Computed mutational analysis of a three-helix minibinder against a YdhG-like domain-containing protein

The target is a YdhG-like domain-containing protein from Bacteria, and the sequence shown may be a single domain of it. The binder is a minibinder of 73 residues. All structures and all binding outcomes described here are computed; none is measured. Residues are numbered along each chain as shown.

Target sequence: MKTYDSISAYIEACPAEHRTLLEQLRAIIQKNVPTAQETISYGIPTFKLRGNLIHFGLAKKHIGLYPGAAAVEAFKEALGAYKTSKGAIQLPLEEELPIGLIEDILRFSVAAQTKSA

Starting binder sequence: SLYVRREVRKRMDRFLAIMYGPMEVQRANAAELQALVDEAQAIYEANKSTDKEANDMIAIMKFRLQVFKEANQ

The two are predicted to dock like this:
């Protein structure tokens, strides 16, 4: 399995048919958290603010989105249509991104980091 | 806690070391990849942890293991 120097390098290595969706997700995060640093952590796209804010990666049939367990629990009802686990959300590749929901999750996660003790 | 985070990170580091290697090495260590995930989860649960970074590492190890299994079917 290949390591990547950047989110751009990761996306370029993905199948062409999924690159637009991945770039859309990247753009949503960039727009909502413009001060976050893009990086690769644990082999996947990562945005860092004070710590790791959110990760995402491509699987065979979905994008895995990793905003953390607190975020998944806080948005449990709104995420009812999605497969979720502790800290993870599966975003099907055949569906449009739930832009508003992702934005709400990002605001939640940013607030949690800026309120850190 | 720092204990849980440290123990999970040790397992993530070993997991990534295997995954950084060539596919032949990854296949030879497939059982260890699964064991690292299971051990990290067990440590997290046994300590009733709420550590964000530890949970993130476990979730991501599970994700990468899923992708590995899909590639080797």
């Amino acid at each position: 399995m290949k390591t990547y120097d950047s989110i751009s390098a990761y996306i370029e290595a993905c199948p062409a048919e999924h690159r637009t969706l991945l770039e859309q997700l990247r753009a949503i995060i960039q727009k909502n958290v413009p001060t976050a640093q893009e990086t690769i952590s644990y082999g996947i796209p990562t945005f860092k603010l004070r710590g790791n804010l959110i990760h995402f990666g491509l699987a065979k049939k979905h994008i895995g989105l990793y905003p953390g367990a607190a975020a998944v629990e806080a948005f449990k009802e709104a995420l009812g249509a999605y497969k979720t686990s502790k800290g993870a959300i599966q975003l099907p590749l055949e569906e449009e991104l739930p832009i508003g929901l992702i934005e709400d999750i990002l605001r939640f996660s940013v607030a949690a980091q800026t309120k850190s003790a | 806690s720092l204990y849980v985070r440290r123990e999970v990170r040790k397992r993530m580091d070993r997991f990534l070391a295997i995954m950084y290697g060539p596919m032949e090495v990854q296949r030879a260590n497939a059982a260890e990849l699964q064991a690292l995930v299971d051990e990290a989860q067990a440590i997290y649960e046994a300590n009733k942890s709420t550590d964000k970074e530890a949970n993130d590492m476990i979730a991501i190890m599970k994700f990468r293991l899923q992708v590995f299994k899909e590639a080797n079917q």

The site on the target combines strand residues (Ile44, His55, Gly57, Leu58, His62, Gly64, Tyr66 and Gln90) with loop residues that include Lys2, Thr3, Tyr42, Asn52, Ala59, Lys60 and Lys86. It therefore offers an aromatic and aliphatic surface, with several lysines among the loops. In the starting model, helix 3 of the binder makes most of the contacts. Binder Ile60 packs against target Tyr42, Ile44, His55 and Tyr66, while binder Phe63 packs against target Gly57, Leu58, Ala59 and Tyr66. Binder Met57 rests on target Tyr42, binder Ala59 on target Tyr66, and binder Val67 on target Ala59. The side chains of binder Lys52, Arg64 and Glu70 hydrogen-bond to the backbone of target Asn52, Tyr42 and Lys60, respectively. From helix 1, binder Met12 and Leu16 pack on target Tyr42 and binder Tyr20 on target Thr3. Each mutant below is compared with the best design so far, called the reference.

The first mutant combines methionine 12 to arginine with asparagine 55 to aspartate. In the reference, binder Met12 packs on target Tyr42 and binder Asn55 packs on target Lys86. For the binder in complex with the target, this double mutant is predicted to be a strongly affinity-reducing change, and the reference stays as it is. The model gives no reliable placement for either new side chain. A plausible cause is the charged arginine replacing a greasy contact with Tyr42, but the pair is not separated.

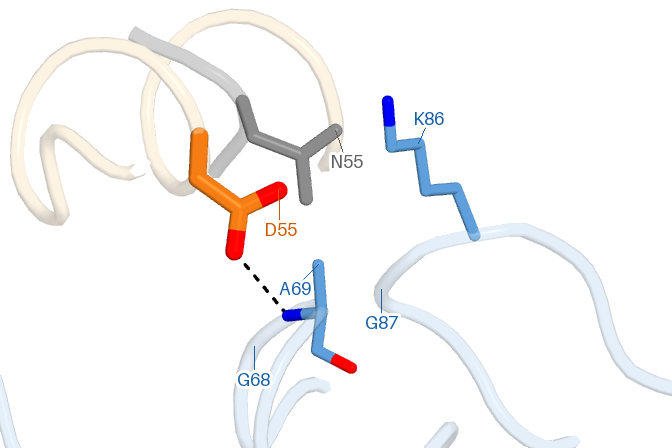
Close-up of asparagine 55 to aspartate, with the old side chain in gray, the new one in orange and target residues Gly68, Ala69, Lys86 and Gly87 in blue. The close-ups each come from a single predicted structure, whose polar contacts are dashed; the discussion ignores those that don't recur across predictions.

The next mutant carries tyrosine 44 to arginine and methionine 57 to arginine. Binder Tyr44, on helix 2, makes only slight contact with target Lys86; binder Met57, on helix 3, packs on target Tyr42. If both arginines are engineered into this binder, the target is expected to find it a much looser partner. The reference is kept. No dependable pose emerges, so there are no new contacts to read. Two added positive charges, one of them close to a target lysine, probably suit this surface poorly.

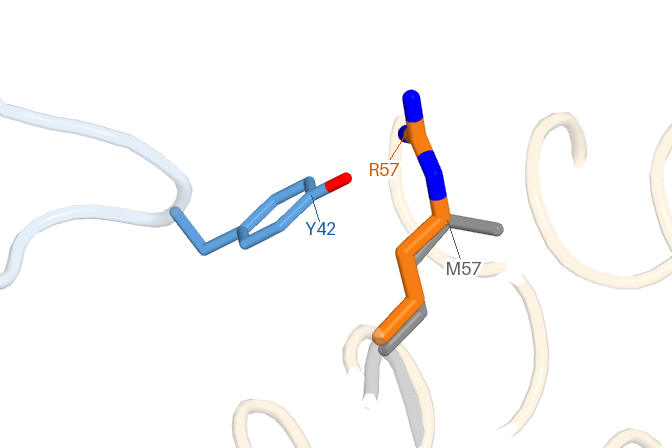
Close-up of methionine 57 to arginine, laid onto the earlier design's pose, with target residue Tyr42.

The next mutant pairs tyrosine 20 to glutamate, at a helix 1 position that packs on target Thr3, with serine 49 to leucine, in a loop without steady target contact. In the event of these two mutations, affinity for the target will probably increase, and by a large margin. The double mutant becomes the reference. Binder Glu20 still packs on target Thr3, and binder Leu49 still has no steady contact. A negative charge near target Lys2 may help, but the contacts barely change and do not explain so large a gain, nor do they divide it between the two mutations.

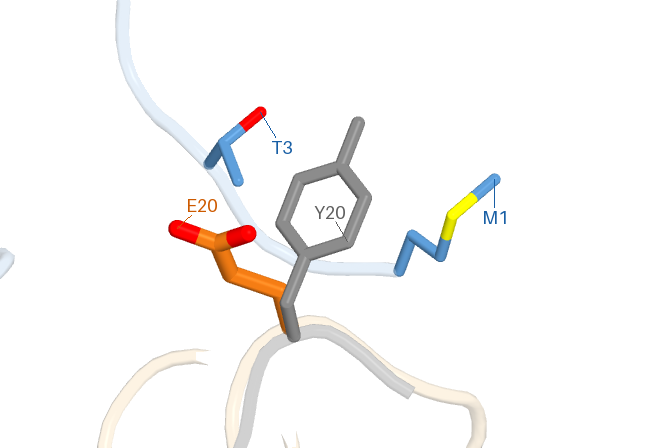
Close-up of tyrosine 20 to glutamate, with target residues Met1 and Thr3.

A triple mutant follows: methionine 19 to leucine, glycine 21 to glutamine and glutamine 66 to glutamate. Binder Met19 has no steady target contact, binder Gly21 only grazes target Met1, and binder Gln66 only grazes target His62. Here is what the trio is predicted to do to this binder: it keeps affinity about unchanged, and the reference is retained. Binder Glu66 still only grazes His62, and neither Leu19 nor Gln21 makes a steady contact. The likely reason is that all three positions lie at the margin of the interface.

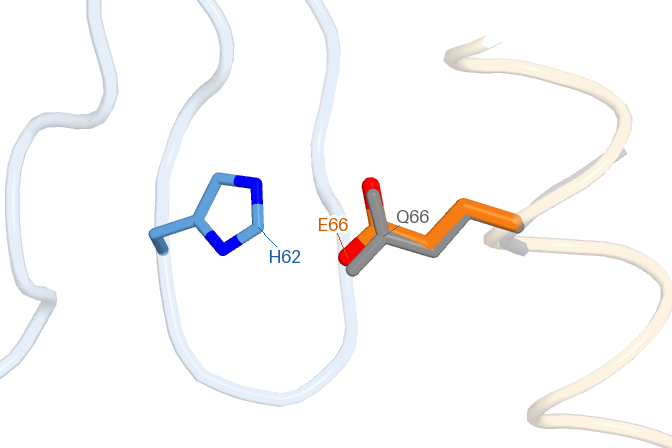
Close-up of glutamine 66 to glutamate, with target residue His62.

The next mutant joins glutamate 45 to phenylalanine, on helix 2 and without steady target contact, to asparagine 55 to aspartate, where the asparagine packs on target Lys86. Provided both mutations are present, the binder's hold on the target is predicted to tighten. The double mutant is the new reference. Binder Asp55 now forms a salt bridge with target Lys86, while binder Phe45 still touches nothing steadily. The opposite charges at position 55 are the likeliest source of the gain, although position 45 is not tested separately.

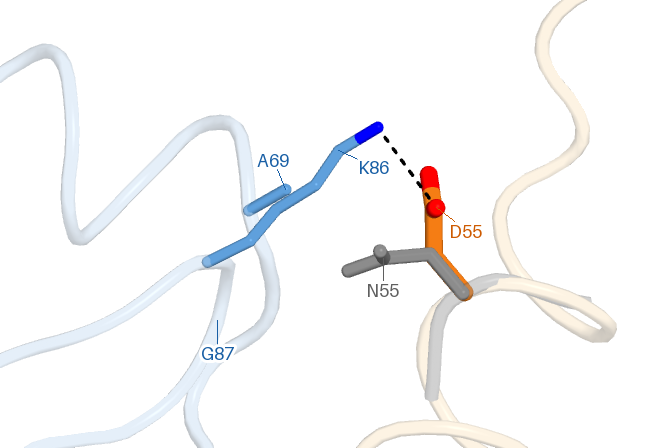
Close-up of asparagine 55 to aspartate, with target residues Ala69, Lys86 and Gly87.

Next come glutamate 20 to asparagine and phenylalanine 63 to tryptophan. Binder Glu20 packs on target Thr3; binder Phe63 packs on target Gly57, Leu58, Ala59 and Tyr66. In this double mutant, recognition of the target is predicted to be far poorer than in the reference, which remains in place. Binder Asn20 gains hydrogen bonds to target Lys2, and binder Trp63 gains them to target His62 and Tyr66, yet Trp63 loses Leu58. Elsewhere, binder Ala59 loses Tyr66 and binder Glu70 loses Lys60. The larger tryptophan may disturb the surrounding fit, a cost that the added hydrogen bonds do not appear to repay.

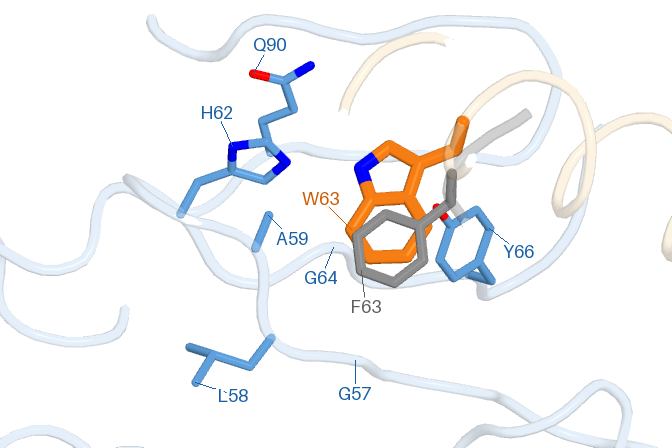
Close-up of phenylalanine 63 to tryptophan, with target residues Gly57, Leu58, Ala59, His62, Gly64, Tyr66 and Gln90.

Another triple mutant changes three helix 3 residues: methionine 57 to isoleucine, isoleucine 60 to leucine and phenylalanine 63 to alanine. Binder Met57 packs on target Tyr42, binder Ile60 on Tyr42, Ile44, His55 and Tyr66, and binder Phe63 on Gly57, Leu58, Ala59 and Tyr66. For the binder in complex with the target, this set is predicted to be a strongly affinity-reducing change, so the reference stands. The model cannot settle on a pose. Alanine removes most of the phenylalanine side chain, which probably matters, but the contributions of the other two remain unresolved.

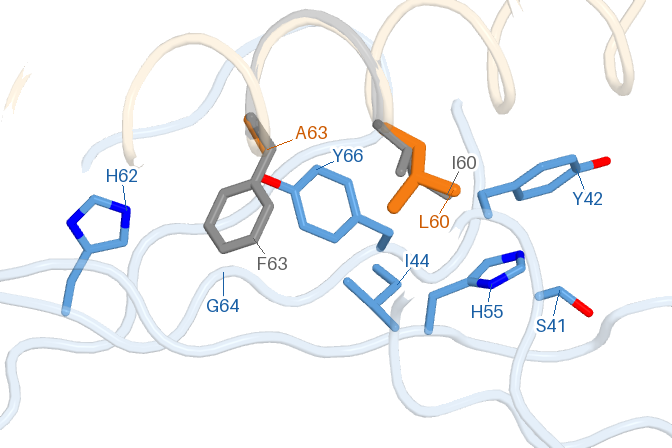
Close-up of phenylalanine 63 to alanine and isoleucine 60 to leucine, laid onto the earlier design's pose, with target residues Ser41, Tyr42, Ile44, His55, His62, Gly64 and Tyr66.

The next mutant has aspartate 55 to asparagine and phenylalanine 63 to aspartate. The first removes the charge that pairs with target Lys86; the second places a charge where phenylalanine packs on target Gly57, Leu58, Ala59 and Tyr66. If both are engineered into this binder, the target is expected to find it a much looser partner, and the reference is unchanged. Neither new residue has a trustworthy position. Losing a salt bridge and an aromatic contact together offers a reasonable explanation, without showing which loss weighs more.

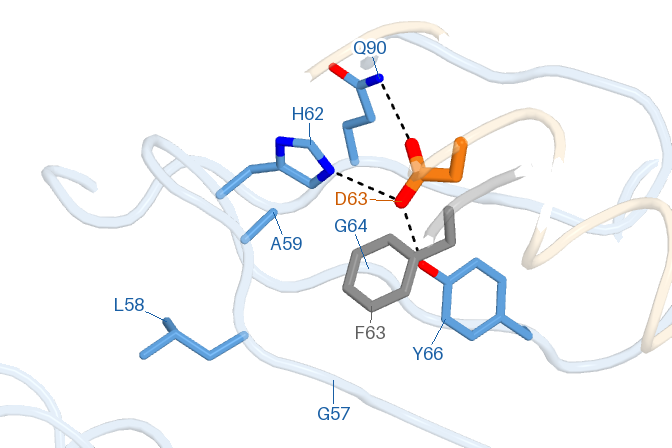
Close-up of phenylalanine 63 to aspartate, with target residues Gly57, Leu58, Ala59, His62, Gly64, Tyr66 and Gln90.

Isoleucine 60 to tryptophan and valine 67 to tyrosine come next, both enlarging side chains on helix 3. Binder Ile60 packs on target Tyr42, Ile44, His55 and Tyr66; binder Val67 packs on target Ala59. In the event of this pair, affinity for the target will probably decrease sharply. The reference is kept. The predicted complex is too uncertain to yield contacts, but two bulkier aromatic rings may simply not fit where smaller aliphatic groups pack.

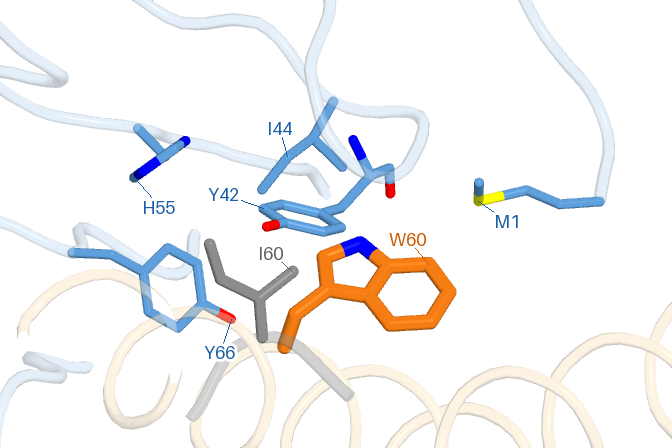
Close-up of isoleucine 60 to tryptophan, with target residues Met1, Tyr42, Ile44, His55 and Tyr66.

The next triple mutant has methionine 19 to leucine, tyrosine 44 to lysine and phenylalanine 45 to aspartate. Binder Met19 and Phe45 lack steady target contacts, and binder Tyr44 only brushes target Lys86. Here is what the trio is predicted to do to this binder: it raises affinity. It becomes the reference. Binder Lys44 sits close to Lys86, a like charge that should not help by itself, while Leu19 and Asp45 remain without steady contacts. The interface therefore does not explain the improvement, and no single mutation can be credited.

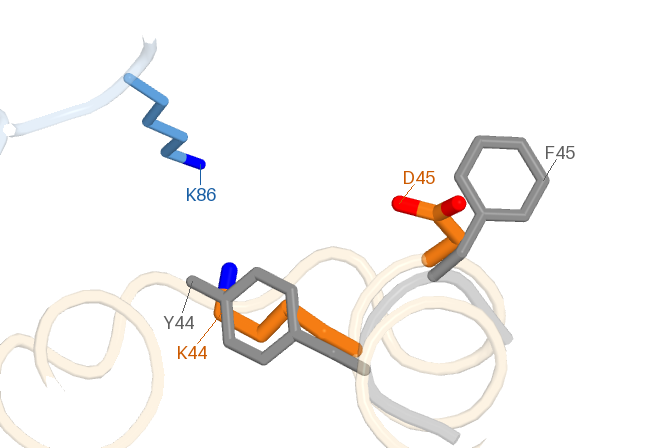
Close-up of tyrosine 44 to lysine and phenylalanine 45 to aspartate, with target residue Lys86.

Lysine 44 to glutamate is then combined with arginine 64 to glutamine. Binder Lys44 lies near the like charge of target Lys86; the side chain of binder Arg64 hydrogen-bonds to the backbone of target Tyr42. Provided both mutations are present, the binder's hold on the target is predicted to stay about the same, and the reference is not replaced. Binder Glu44 forms a salt bridge with Lys86, and Gln64 preserves the hydrogen bond to Tyr42. Binder Leu19 also gains contacts with target Met1, and binder Phe63 loses Gly64. Retention of the polar contact at position 64 may explain why the change is tolerated.

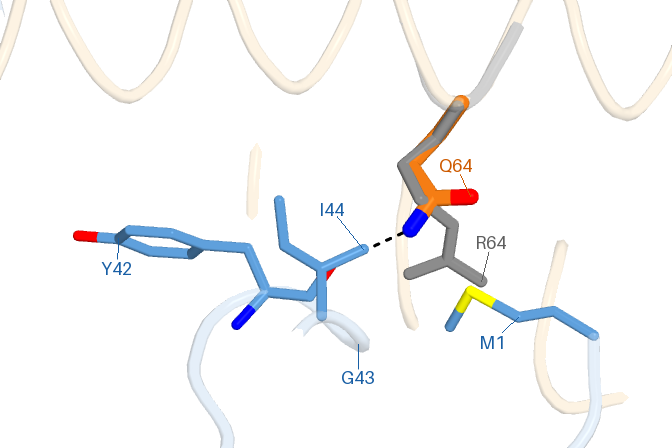
Close-up of arginine 64 to glutamine, with target residues Met1, Tyr42, Gly43 and Ile44.

The next mutant brings methionine 12 to leucine together with phenylalanine 63 to aspartate. Binder Met12 packs on target Tyr42, and binder Phe63 on target Gly57, Leu58, Ala59, Gly64 and Tyr66. In this double mutant, recognition of the target is predicted to be far poorer than in the reference, which stays. The pose shifts. Binder Leu12 still packs on Tyr42, and Asp63 hydrogen-bonds to target His62, Tyr66 and Gln90, but the salt bridge between binder Asp55 and target Lys86 is lost, as is binder Ala59's contact with Tyr66. A small charged group is probably a poor substitute for an aromatic ring here, even with new hydrogen bonds.

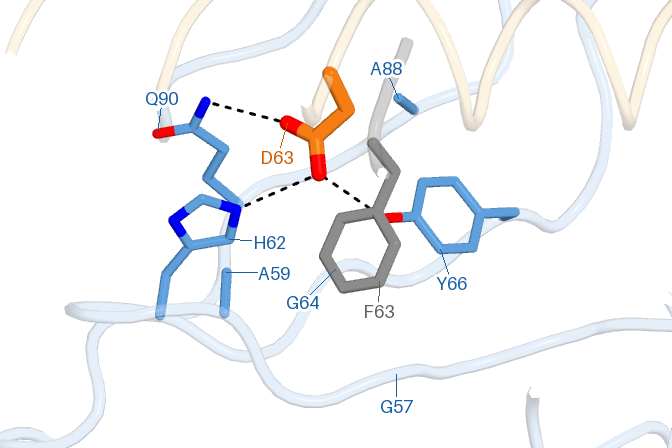
Close-up of phenylalanine 63 to aspartate, with target residues Gly57, Ala59, His62, Gly64, Tyr66, Ala88 and Gln90.

Isoleucine 60 to histidine and arginine 64 to isoleucine follow. Binder Ile60 packs on target Tyr42, Ile44, His55 and Tyr66, while binder Arg64 hydrogen-bonds to the backbone of Tyr42. For the binder in complex with the target, this pair is predicted to be a strongly affinity-reducing change; the reference is retained. No credible pose is available. The pair puts a polar ring in a greasy contact and an aliphatic chain where a hydrogen bond is made, and either swap could contribute.

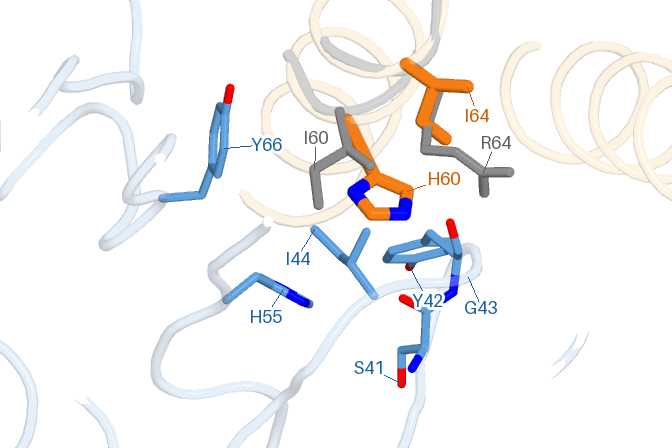
Close-up of isoleucine 60 to histidine and arginine 64 to isoleucine, laid onto the earlier design's pose, with target residues Ser41, Tyr42, Gly43, Ile44, His55 and Tyr66.

The next triple mutant has alanine 59 to methionine, arginine 64 to phenylalanine and glutamate 70 to valine. Binder Ala59 packs on target Tyr66, Arg64 hydrogen-bonds to the backbone of Tyr42, and Glu70 both packs on target Lys60 and hydrogen-bonds to its backbone. If all three are engineered into this binder, the target is expected to find it a much looser partner. The reference does not change. The new side chains cannot be placed with confidence, but phenylalanine and valine cannot make the side-chain hydrogen bonds of the residues they replace, a likely part of the loss.

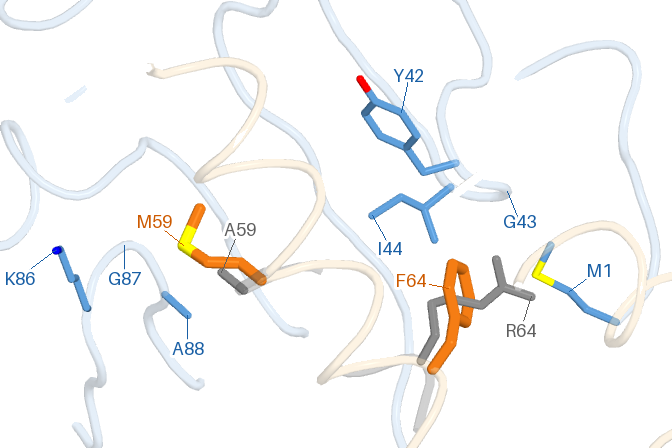
Close-up of arginine 64 to phenylalanine and alanine 59 to methionine, with target residues Met1, Tyr42, Gly43, Ile44, Lys86, Gly87 and Ala88.

Glutamate 20 to tyrosine is next paired with aspartate 55 to asparagine. Binder Glu20 packs on target Thr3, and binder Asp55 forms the salt bridge with target Lys86. In the event of both mutations, affinity for the target will probably decrease greatly, and the reference remains. Binder Tyr20 packs on target Lys2 and Thr3, but Asn55 now only grazes Lys86. Two negative charges disappear near target lysines, which may account for the drop, though their shares are unknown.

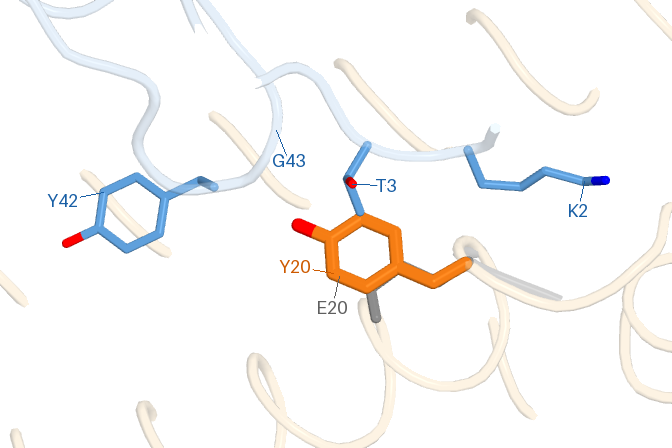
Close-up of glutamate 20 to tyrosine, with target residues Lys2, Thr3, Tyr42 and Gly43.

Another mutant places aspartate 55 to asparagine beside arginine 64 to tyrosine. The old residues supply the salt bridge to target Lys86 and the hydrogen bond to the backbone of target Tyr42. Here is what the pair is predicted to do to this binder: it lowers affinity substantially. The reference is kept. The modelled pose is unreliable, but removal of the charge facing Lys86 is one plausible cause.

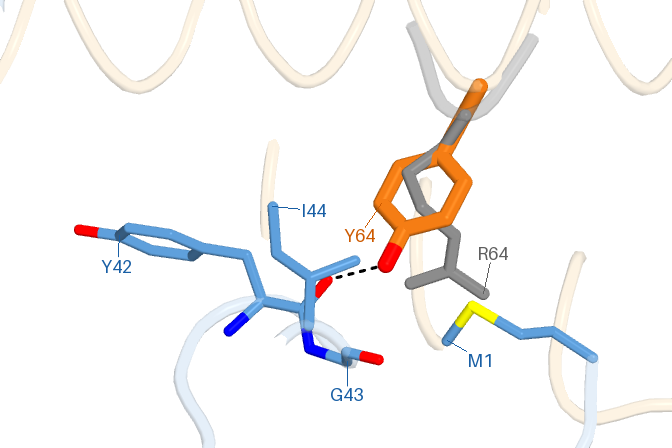
Close-up of arginine 64 to tyrosine, with target residues Met1, Tyr42, Gly43 and Ile44.

Phenylalanine 63 to tyrosine and glutamate 70 to alanine come next. Binder Phe63 packs on target Gly57, Leu58, Ala59, Gly64 and Tyr66; binder Glu70 packs on target Lys60 and hydrogen-bonds to its backbone. Provided both mutations are present, the binder's hold on the target is predicted to loosen markedly, so the reference stands. The model offers no firm contacts for either residue. Tyrosine adds a polar hydroxyl to a mainly nonpolar contact, and alanine removes the acid near Lys60; either could be responsible.

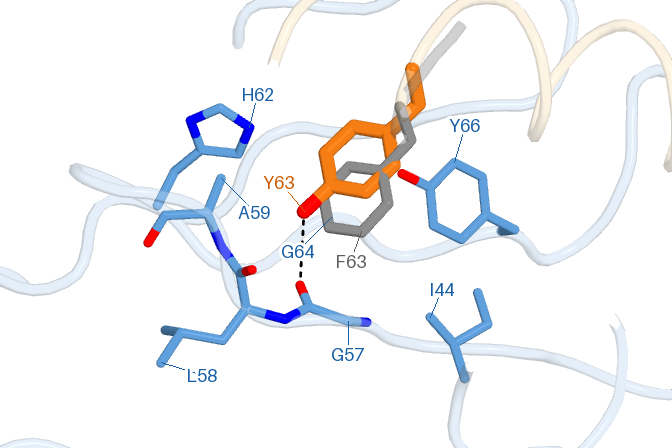
Close-up of phenylalanine 63 to tyrosine, with target residues Ile44, Gly57, Leu58, Ala59, His62, Gly64 and Tyr66.

The following mutant has glutamate 20 to glutamine and arginine 64 to tyrosine. Binder Glu20 packs on target Thr3, and binder Arg64 hydrogen-bonds to the backbone of target Tyr42. In this double mutant, recognition of the target is predicted to be far poorer than in the reference, which is unchanged. Binder Gln20 still packs on Thr3, and Tyr64 keeps the hydrogen bond while packing on target Met1 and Tyr42. However, binder Glu70 loses target Lys60 and binder Phe63 loses target Gly64. The loss of the negative charge at position 20 may contribute, but the local contacts alone do not explain the size of the fall.

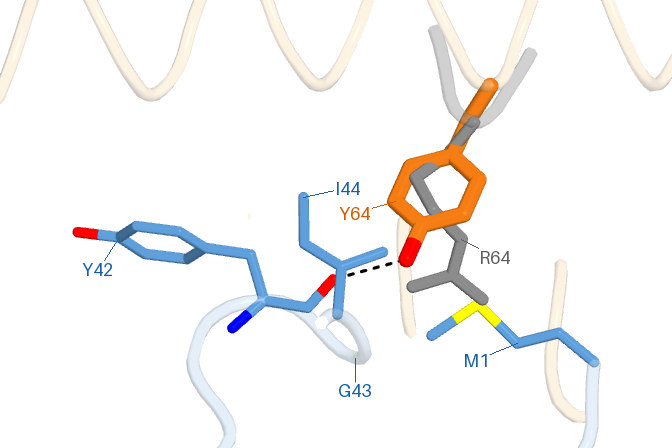
Close-up of arginine 64 to tyrosine, with target residues Met1, Tyr42, Gly43 and Ile44.

Phenylalanine 63 to methionine is then combined with glutamate 70 to asparagine. Binder Phe63 packs on target Gly57, Leu58, Ala59, Gly64 and Tyr66, and binder Glu70 packs on target Lys60 and hydrogen-bonds to its backbone. For the binder in complex with the target, this pair is predicted to be a strongly affinity-reducing change, and the reference stays in place. Binder Met63 keeps only Tyr66, and Asn70 barely meets Lys60. Methionine lacks the flat aromatic ring of phenylalanine, which probably explains part of the lost packing.

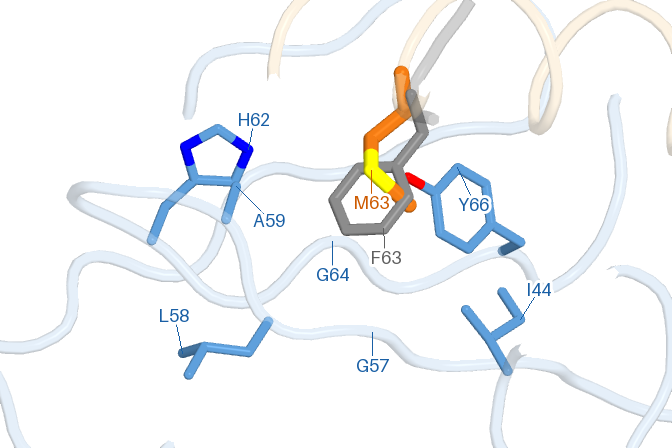
Close-up of phenylalanine 63 to methionine, with target residues Ile44, Gly57, Leu58, Ala59, His62, Gly64 and Tyr66.

The best design overall is thus the reference established by the lysine 44 triple mutant. Relative to the start it carries leucine 19, glutamate 20, lysine 44, aspartate 45, leucine 49 and aspartate 55, and its predicted affinity is far higher.

Final binder sequence: SLYVRREVRKRMDRFLAILEGPMEVQRANAAELQALVDEAQAIKDANKLTDKEADDMIAIMKFRLQVFKEANQ

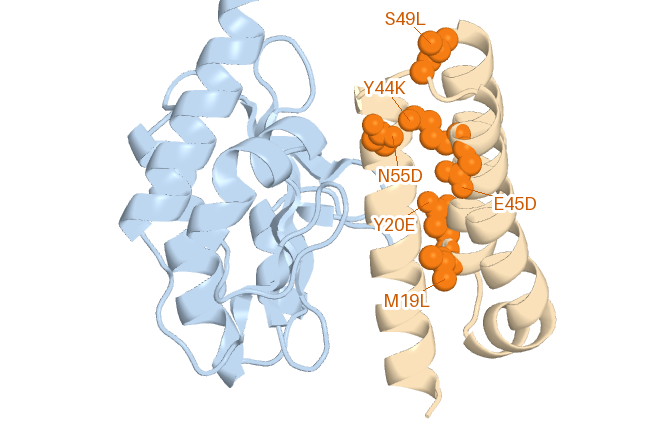
The whole final complex, with the target in pale blue, the binder in pale orange and the side chains that differ from the start as orange spheres.

Taken together, the predictions favor a binder that presents a nonpolar helix 3 face to this target and places acids near its lysines. Position 63 carries the broadest contact with the Gly57 to Tyr66 region, and phenylalanine is the favored residue: every mutant with tryptophan, alanine, aspartate, tyrosine or methionine there is predicted to be far weaker, although each carries a second change. Position 60 favors isoleucine against target Tyr42, Ile44, His55 and Tyr66, since the mutants containing leucine, tryptophan or histidine all fare badly, again in combination. Methionine at positions 12 and 57 suits target Tyr42. Arginine at either position appears in a failed pair, so charge there is best avoided, while leucine 12 keeps the contact but is never judged alone.

Near target Lys86, the predictions favor aspartate at position 55: it arrives with one improvement, and every later mutant that returns it to asparagine loses heavily. It does not rescue the pair containing arginine 12. Glutamate at position 20 is likewise favored near target Lys2 and Thr3, as the mutants with asparagine, glutamine or tyrosine are much weaker, always alongside another mutation. Glutamate at position 70 should be kept for target Lys60, with the same reservation about alanine, asparagine and valine.

At position 64, a polar side chain that reaches the backbone of target Tyr42 is preferred. Arginine and glutamine both serve, whereas mutants with isoleucine, phenylalanine or tyrosine fall sharply; tyrosine does so even when it keeps the hydrogen bond. Small residues at positions 59 and 67 fit the present packing, and the larger ones tried there appear only in failed combinations. Position 44 is more permissive, as lysine and glutamate give similar predictions in their respective backgrounds. The benefits that arrive with leucine 49, leucine 19 and aspartate 45 have no visible basis in the contacts, and they are best treated as unexplained until each mutation is examined alone.